# A nanobody against an alphaproteobacterial aldolase

The surface this nanobody covers on its target, an aldolase from Alphaproteobacteria, is made of two helical stretches and the loop after the second. It offers exposed phenylalanine, methionine and leucine side chains among polar and charged neighbours. All structures and binding effects described here are predictions, not measurements.

Target sequence, possibly a single domain: MADTFKEKGKGEEQKYNLSQELLFKANSRRNKLLGLWLSEQHFGLQGAAAQEYANELVMIDLDAPGIENVIEKIMLDVEKRACKLSEQLLREKIAELQKVAENQVKNEE

Starting nanobody: EVQLVESGGGLVQAGGSLRLSCVASGITIENYIMAWYRQPPGNERDWVATIFKTTILYADSVKGRFTVSRDNAKNTLYLQMNSLEPEDTATYYCWDQKNKIWGQGTLVTVSS

Here is the predicted structure of the unmutated complex.
Amino acid sequence: MADTFKEKGKGEEQKYNLSQELLFKANSRRNKLLGLWLSEQHFGLQGAAAQEYANELVMIDLDAPGIENVIEKIMLDVEKRACKLSEQLLREKIAELQKVAENQVKNEE
Amino acid sequence: EVQLVESGGGLVQAGGSLRLSCVASGITIENYIMAWYRQPPGNERDWVATIFKTTILYADSVKGRFTVSRDNAKNTLYLQMNSLEPEDTATYYCWDQKNKIWGQGTLVTVSS
């Protein structure tokens, strides 16, 4: 029936939109967590300074698609601050925090 | 052509409130990542808030004081600003992430 096909298409569109919004939430949460972790563990930033750094990472991902822009920003900051954080360790932490962020946003549904 | 027009700025006393509007044309803002930014006098633009679908993200400095909303029928984005402080003095801009379009801005001055 034509109405049945419309209902299926409508349901899939809503599912796609919800998944898209959940990924938006999760990616932003991950970048916030990452910025706070970097501040505490590597950059010696606390309080307002830590929050500002974390917000910068969130904003970079909001402006441009993909994690590579965020990684590029962080690796420049690591170099500027002479920190001992390899890109490999950074990518491992990002993957860990992605799982954390996804679980947090799913549990808020 | 995509256009964003901000309005509602003005002079307000500390502790006061203002509501800013951003009227969009050429896009349906409900389907786009839209944001508010502000540029304090003599400083860089600072992120204020972003909205996508039903999700709204706020900068920590404005969380709890500012509220973003959207009227889809009027294709208008709002920024309700409460408990204003002198530090909130800035030109406020609406931003369309996809098309990289800024509005012309609306000046908010908060006096002590």

Residues are numbered sequentially along each chain, not by an antibody scheme.

At the start, binder Ile33, Phe52 and Leu57 gather around target Phe24, while binder Thr54 and Thr55 hydrogen-bond to target Glu21. Binder Trp47, Thr50 and Leu57 meet target Leu62, and the CDR3 loop reaches the backbone of target Asp63. Each trial makes replacements in the current lead, initially this design, and is compared with it.

## CDR2 and the helix carrying target Glu21

Trial 1 changes lysine 53 to leucine, and predicted binding is essentially unchanged. Leucine keeps this CDR2 position against target Glu21 and adds target Asn17, so the lysine's charge seems dispensable. Elsewhere, binder Thr50 loses target Leu62, and binder Asp60 loses its salt bridge to target Lys32. The starting design stays the lead.

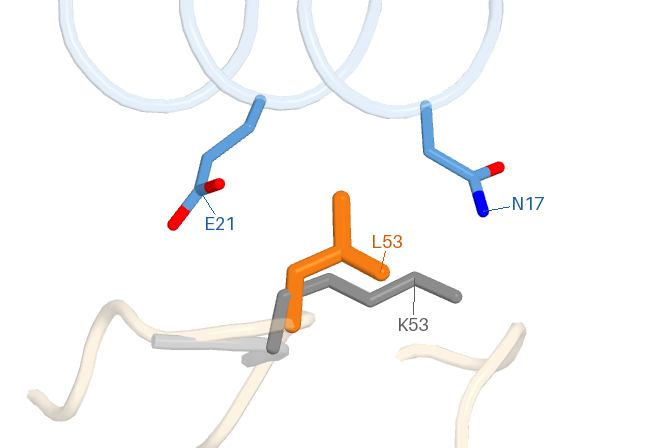
Lysine 53 to leucine beside target Asn17 and Glu21, with the old side chain gray, the new one orange and target residues blue. Here and below, any dashes link polar atoms that lie close in one sampled model; the discussion ignores those that don't recur across predictions.

Trial 2 combines threonine 50 to valine, phenylalanine 52 to threonine and threonine 55 to asparagine. The variant is a far poorer predicted binder, with no reliable placement on the target, and is dropped. In the lead, Phe52 lies against target Gln20 and Phe24, and Thr55 bonds to target Glu21 while touching Phe24 and Lys25. Losing either could be costly, and the valine's effect cannot be separated out.

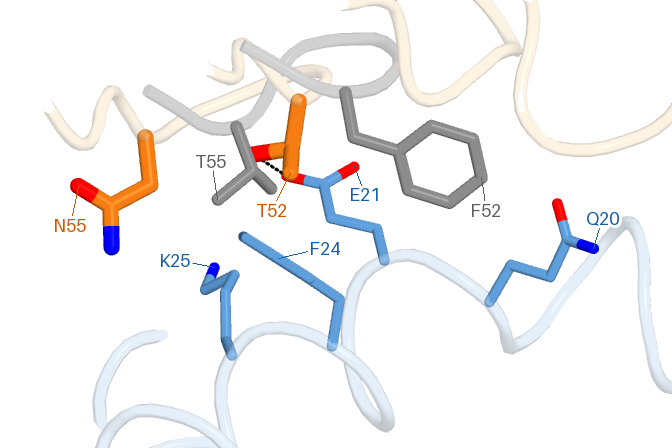
Threonine 55 to asparagine and phenylalanine 52 to threonine, with target Gln20, Glu21, Phe24 and Lys25.

Trial 3 makes glutamate 30 to lysine, methionine 34 to isoleucine and lysine 53 to leucine, leaving predicted binding about the same. The two CDR1 positions have no lasting target contact before or after. Leu53 again touches target Asn17 and Glu21, and binder Thr50 again loses target Leu62. Nothing is carried forward.

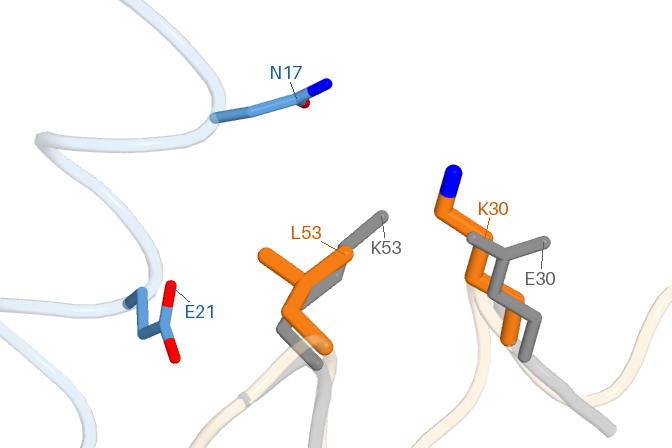
Lysine 53 to leucine and glutamate 30 to lysine, with target Asn17 and Glu21.

In trial 4, phenylalanine 52 to tryptophan, threonine 54 to aspartate and lysine 100 to isoleucine sharply reduce predicted binding. No dependable complex emerges, and the lead stands. Tryptophan may crowd target Phe24, aspartate would put a negative charge beside target Glu21, and isoleucine cannot make the lysine's hydrogen bond to the backbone of target Asp63. Any of these could contribute.

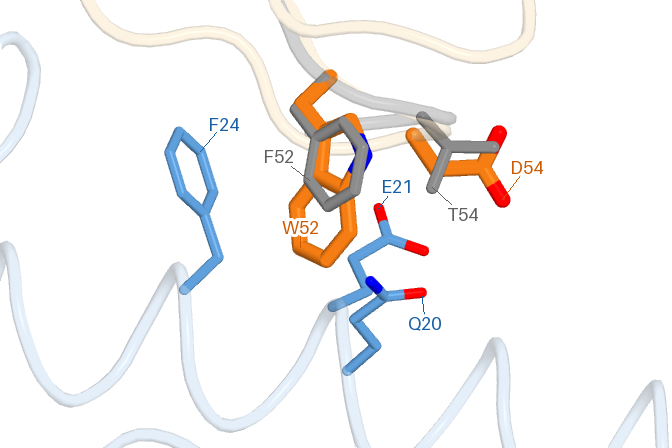
Phenylalanine 52 to tryptophan and threonine 54 to aspartate, laid onto the earlier design's pose, with target Gln20, Glu21 and Phe24.

Trial 5, alanine 59 to leucine, makes no real difference to predicted binding. Neither side chain holds a steady contact with the target from this CDR2 position, so the alanine stays.

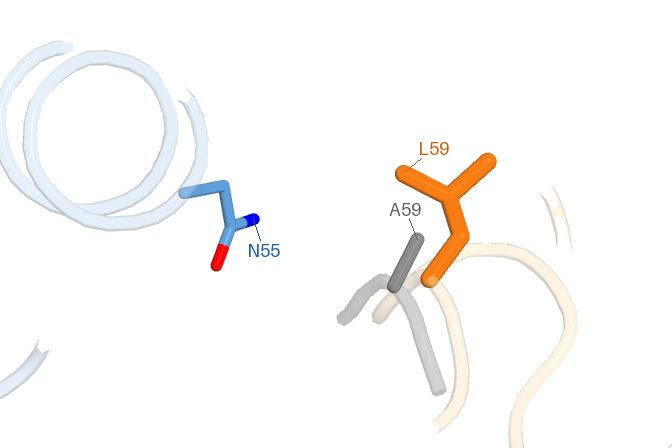
Alanine 59 to leucine, with target Asn55.

Trial 6 changes phenylalanine 52 to aspartate and gives a much poorer predicted binder, whose position on the target is uncertain. This single replacement shows how sensitive the site is. A small charged group probably cannot stand in for a ring against target Gln20 and Phe24, and it may also repel target Glu21. Phenylalanine is retained.

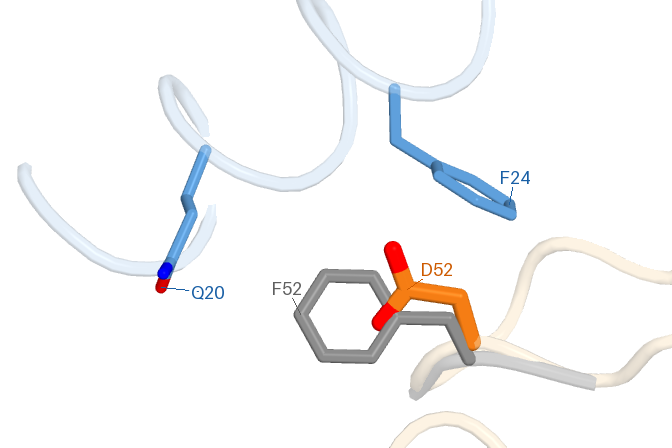
Phenylalanine 52 to aspartate, laid onto the earlier design's pose, with target Gln20 and Phe24.

## The surface from target Asn55 to Pro65

Trial 7 brings threonine 50 to alanine, threonine 54 to asparagine and leucine 57 to isoleucine. Predicted binding is improved, and this becomes the current lead. Ala50 still touches target Leu62, and Asn54 bonds to target Glu21 through its backbone alone. Ile57 keeps target Phe24 but trades Leu62 for Ser28. Framework Trp47 now also reaches target Asn55 and Val58, suggesting a closer fit against that helix, though no single replacement can be credited.

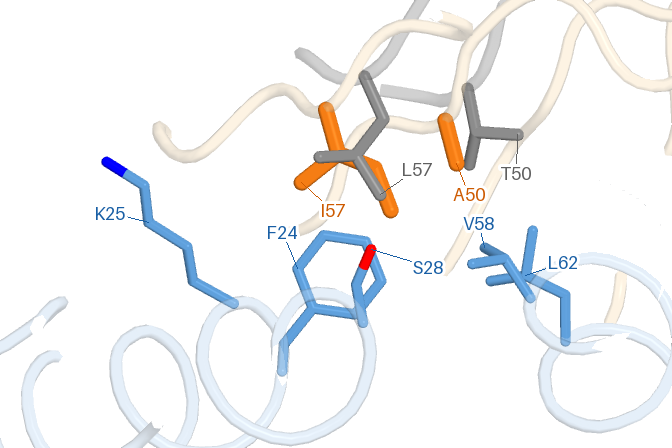
Leucine 57 to isoleucine and threonine 50 to alanine, with target Phe24, Lys25, Ser28, Val58 and Leu62.

Trial 8, with glutamate 30 to arginine, alanine 59 to leucine and lysine 100 to arginine, yields a better predicted binder, and all three are kept. Arg30 stays clear of the target, and Arg100 preserves the bond to the backbone of target Asp63. Leu59 rests against target Asn55, which alanine only grazed. New hydrogen bonds join binder Tyr37 to target Asp63, and binder Trp47 and Gln97 to the backbones of target Asn55 and Leu62 respectively. The leucine was neutral in trial 5, so any benefit from it may depend on the other changes made since.

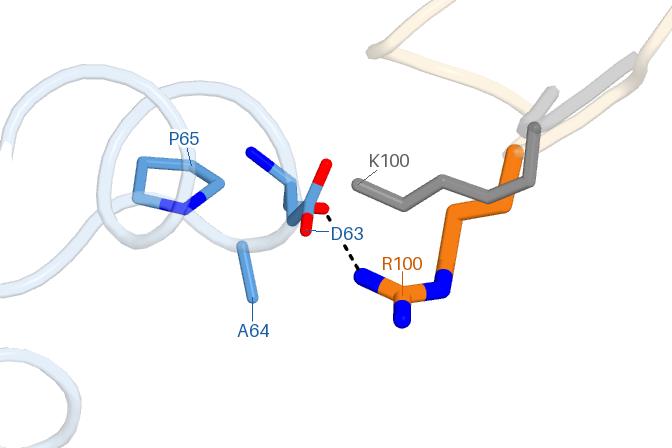
Lysine 100 to arginine, with target Asp63, Ala64 and Pro65.

Trial 9 tries alanine 50 to phenylalanine, lysine 53 to histidine and glutamine 97 to methionine. Predicted binding is greatly reduced, no convincing complex is modelled, and the lead is kept. A ring may not fit where Ala50 meets target Leu62. Methionine also cannot make the glutamine's bond to that residue's backbone, and histidine may lose the bond Lys53 makes to target Gln20 in this lead.

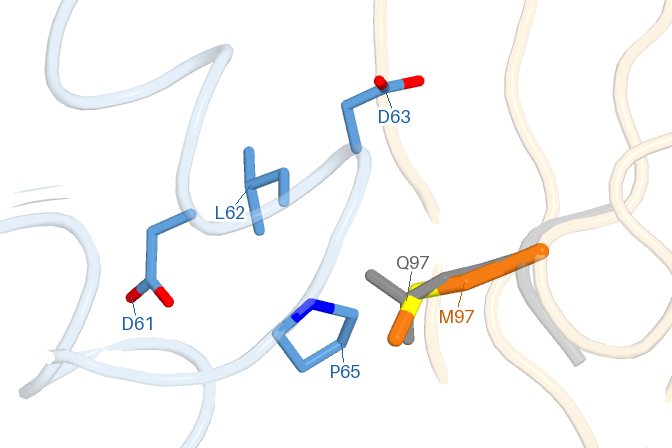
Glutamine 97 to methionine, with target Asp61, Leu62, Asp63 and Pro65.

With leucine 59 to phenylalanine, trial 10 produces a poorer predicted binder. Both side chains lie against target Asn55, so the contacts do not explain the difference. Leucine stays.

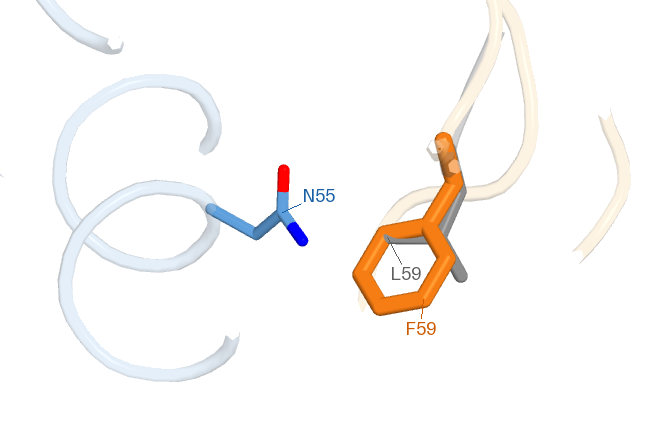
Leucine 59 to phenylalanine, with target Asn55.

Trial 11 combines alanine 50 to leucine, glutamine 97 to methionine and arginine 100 to lysine, and predicted binding is reduced. Leu50 adds target Met59, and Lys100 keeps the bond to target Asp63. Met97 touches target Leu62 but gives up the backbone bond and the contact with Pro65. Binder Tyr37, Trp47 and Ile57 lose target Asp63, Leu62 and Ser28 respectively. Extra bulk at position 50 may push the surfaces apart, or the missing glutamine may loosen them. The variant is discarded.

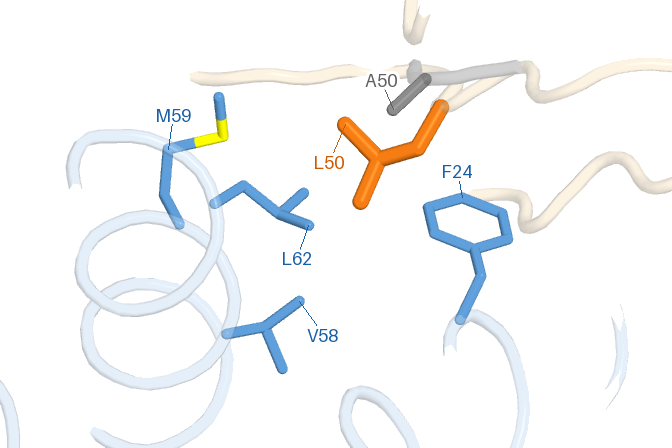
Alanine 50 to leucine, with target Phe24, Val58, Met59 and Leu62.

## Around target Phe24

Trial 12 makes isoleucine 33 to methionine, phenylalanine 52 to tryptophan and threonine 55 to proline. The result is a far poorer predicted binder that cannot be placed with confidence, so the lead holds. All three original residues touch target Phe24. Proline also lacks both the backbone NH and the hydroxyl with which threonine can bond to target Glu21, a plausible cause but not an isolated one.

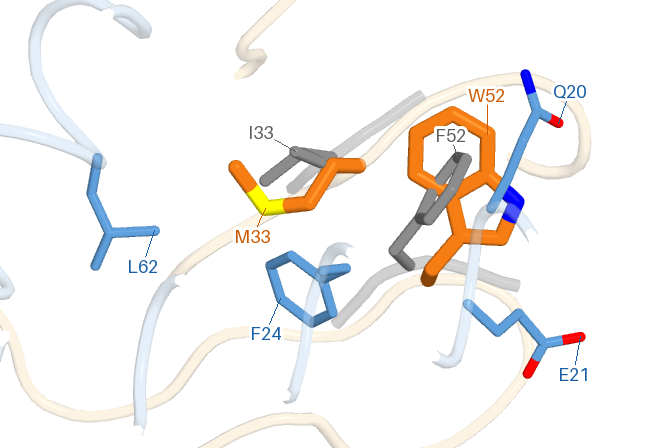
Phenylalanine 52 to tryptophan and isoleucine 33 to methionine, laid onto the earlier design's pose, with target Gln20, Glu21, Phe24 and Leu62.

Trial 13 changes isoleucine 33 to valine, improving predicted binding and giving a new lead. The shorter CDR1 side chain still touches target Phe24, while binder Arg100 loses its bond to target Asp63. Valine may fit more easily beside the ring, but the contacts alone do not account for the gain.

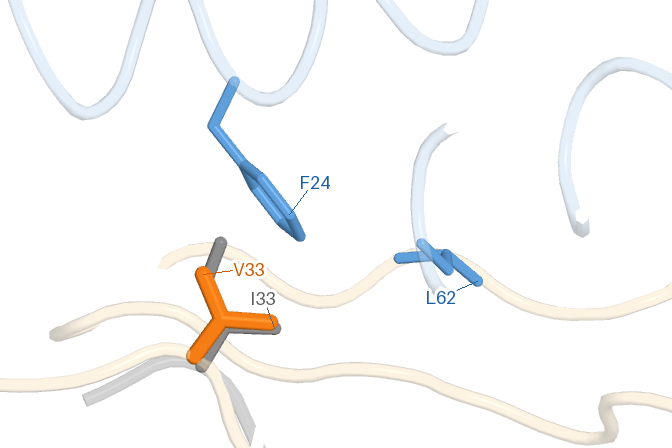
Isoleucine 33 to valine, with target Phe24 and Leu62.

In trial 14, isoleucine 57 to threonine reduces predicted binding substantially. Threonine only brushes target Phe24 and Ser28, probably because it is too small and polar to fill the space. Binder Tyr37 gains a contact with target Leu62, which does not compensate, and isoleucine stays.

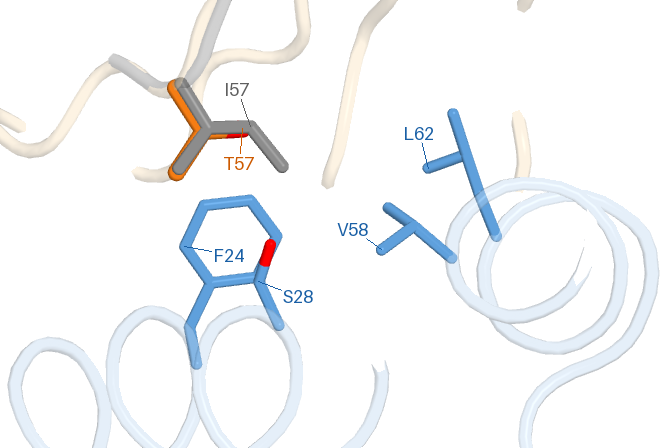
Isoleucine 57 to threonine, with target Phe24, Ser28, Val58 and Leu62.

Trial 15, isoleucine 57 to tyrosine, gives a much poorer predicted binder and is not kept. Tyrosine still reaches target Phe24 and Ser28, but binder Tyr37 loses target Met59. Taken with the threonine result, this suggests a site that needs a nonpolar side chain of the right size and shape.

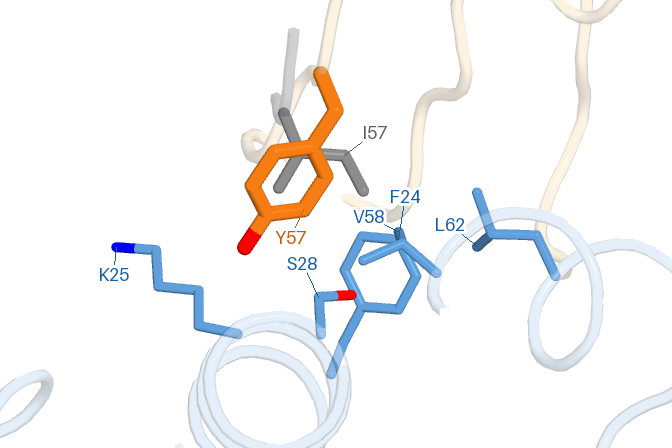
Isoleucine 57 to tyrosine, with target Phe24, Lys25, Ser28, Val58 and Leu62.

Trial 16 joins phenylalanine 52 to leucine, isoleucine 57 to tyrosine and leucine 59 to phenylalanine. Predicted binding is severely reduced, with no trustworthy binding position, and the lead stands. Leucine removes the ring that lies against target Gln20, Glu21 and Phe24. The other two replacements are each unfavorable alone, so its own cost is unknown.

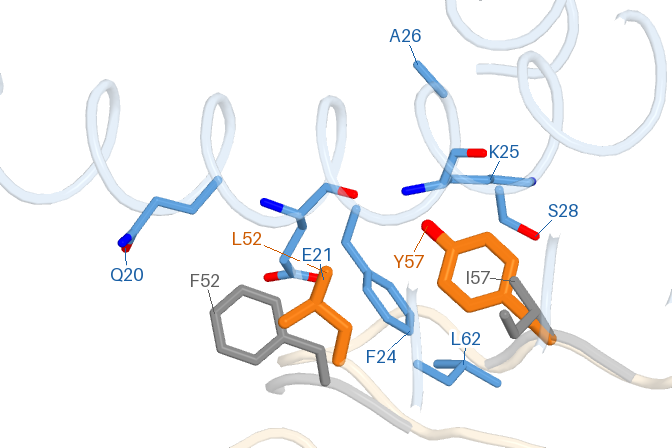
Isoleucine 57 to tyrosine and phenylalanine 52 to leucine, laid onto the earlier design's pose, with target Gln20, Glu21, Phe24, Lys25, Ala26, Ser28 and Leu62.

## The whole interface

The best design comes from trial 13. It is a far better predicted binder than the start, with a confidently modelled interface, and its new residues are Arg30, Val33, Ala50, Asn54, Ile57, Leu59 and Arg100.

Final nanobody: EVQLVESGGGLVQAGGSLRLSCVASGITIRNYVMAWYRQPPGNERDWVAAIFKNTIIYLDSVKGRFTVSRDNAKNTLYLQMNSLEPEDTATYYCWDQKNRIWGQGTLVTVSS

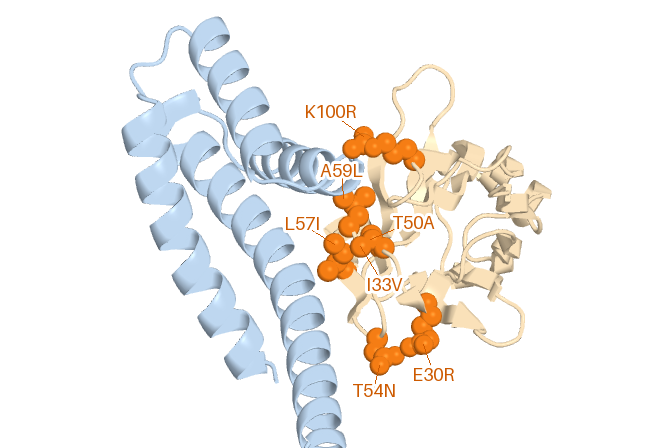
The final complex, with the target pale blue, the binder pale orange and side chains that differ from the start as orange spheres.

## What this target wants from a binder

The predictions favor a closely fitted nonpolar cluster around target Phe24: valine at binder position 33, phenylalanine at 52 and isoleucine at 57. Single replacements argue against aspartate at 52 and against threonine or tyrosine at 57. Every variant that changes Phe52 is a far poorer predicted binder, although most carry other replacements too.

Target Glu21 is met by the backbone of binder Asn54 and by the backbone and hydroxyl of Thr55. An acidic residue at 54, or asparagine or proline at 55, is best avoided, on evidence from combined replacements only.

Against the other helix, the predictions favor binder Trp47 across target Val58, Met59 and Leu62, with a small residue at 50 and leucine rather than phenylalanine at 59. Polar links complete the modelled interface, from binder Tyr37 to target Asp63, binder Gln97 to the backbone of target Leu62, and binder Asp60 to target Lys32. Bulk at 50 and methionine at 97 are disfavored, though only tested together. Binder positions 30 and 53 appear more tolerant, making them safer places to vary than the residues fitted around target Phe24 and Leu62.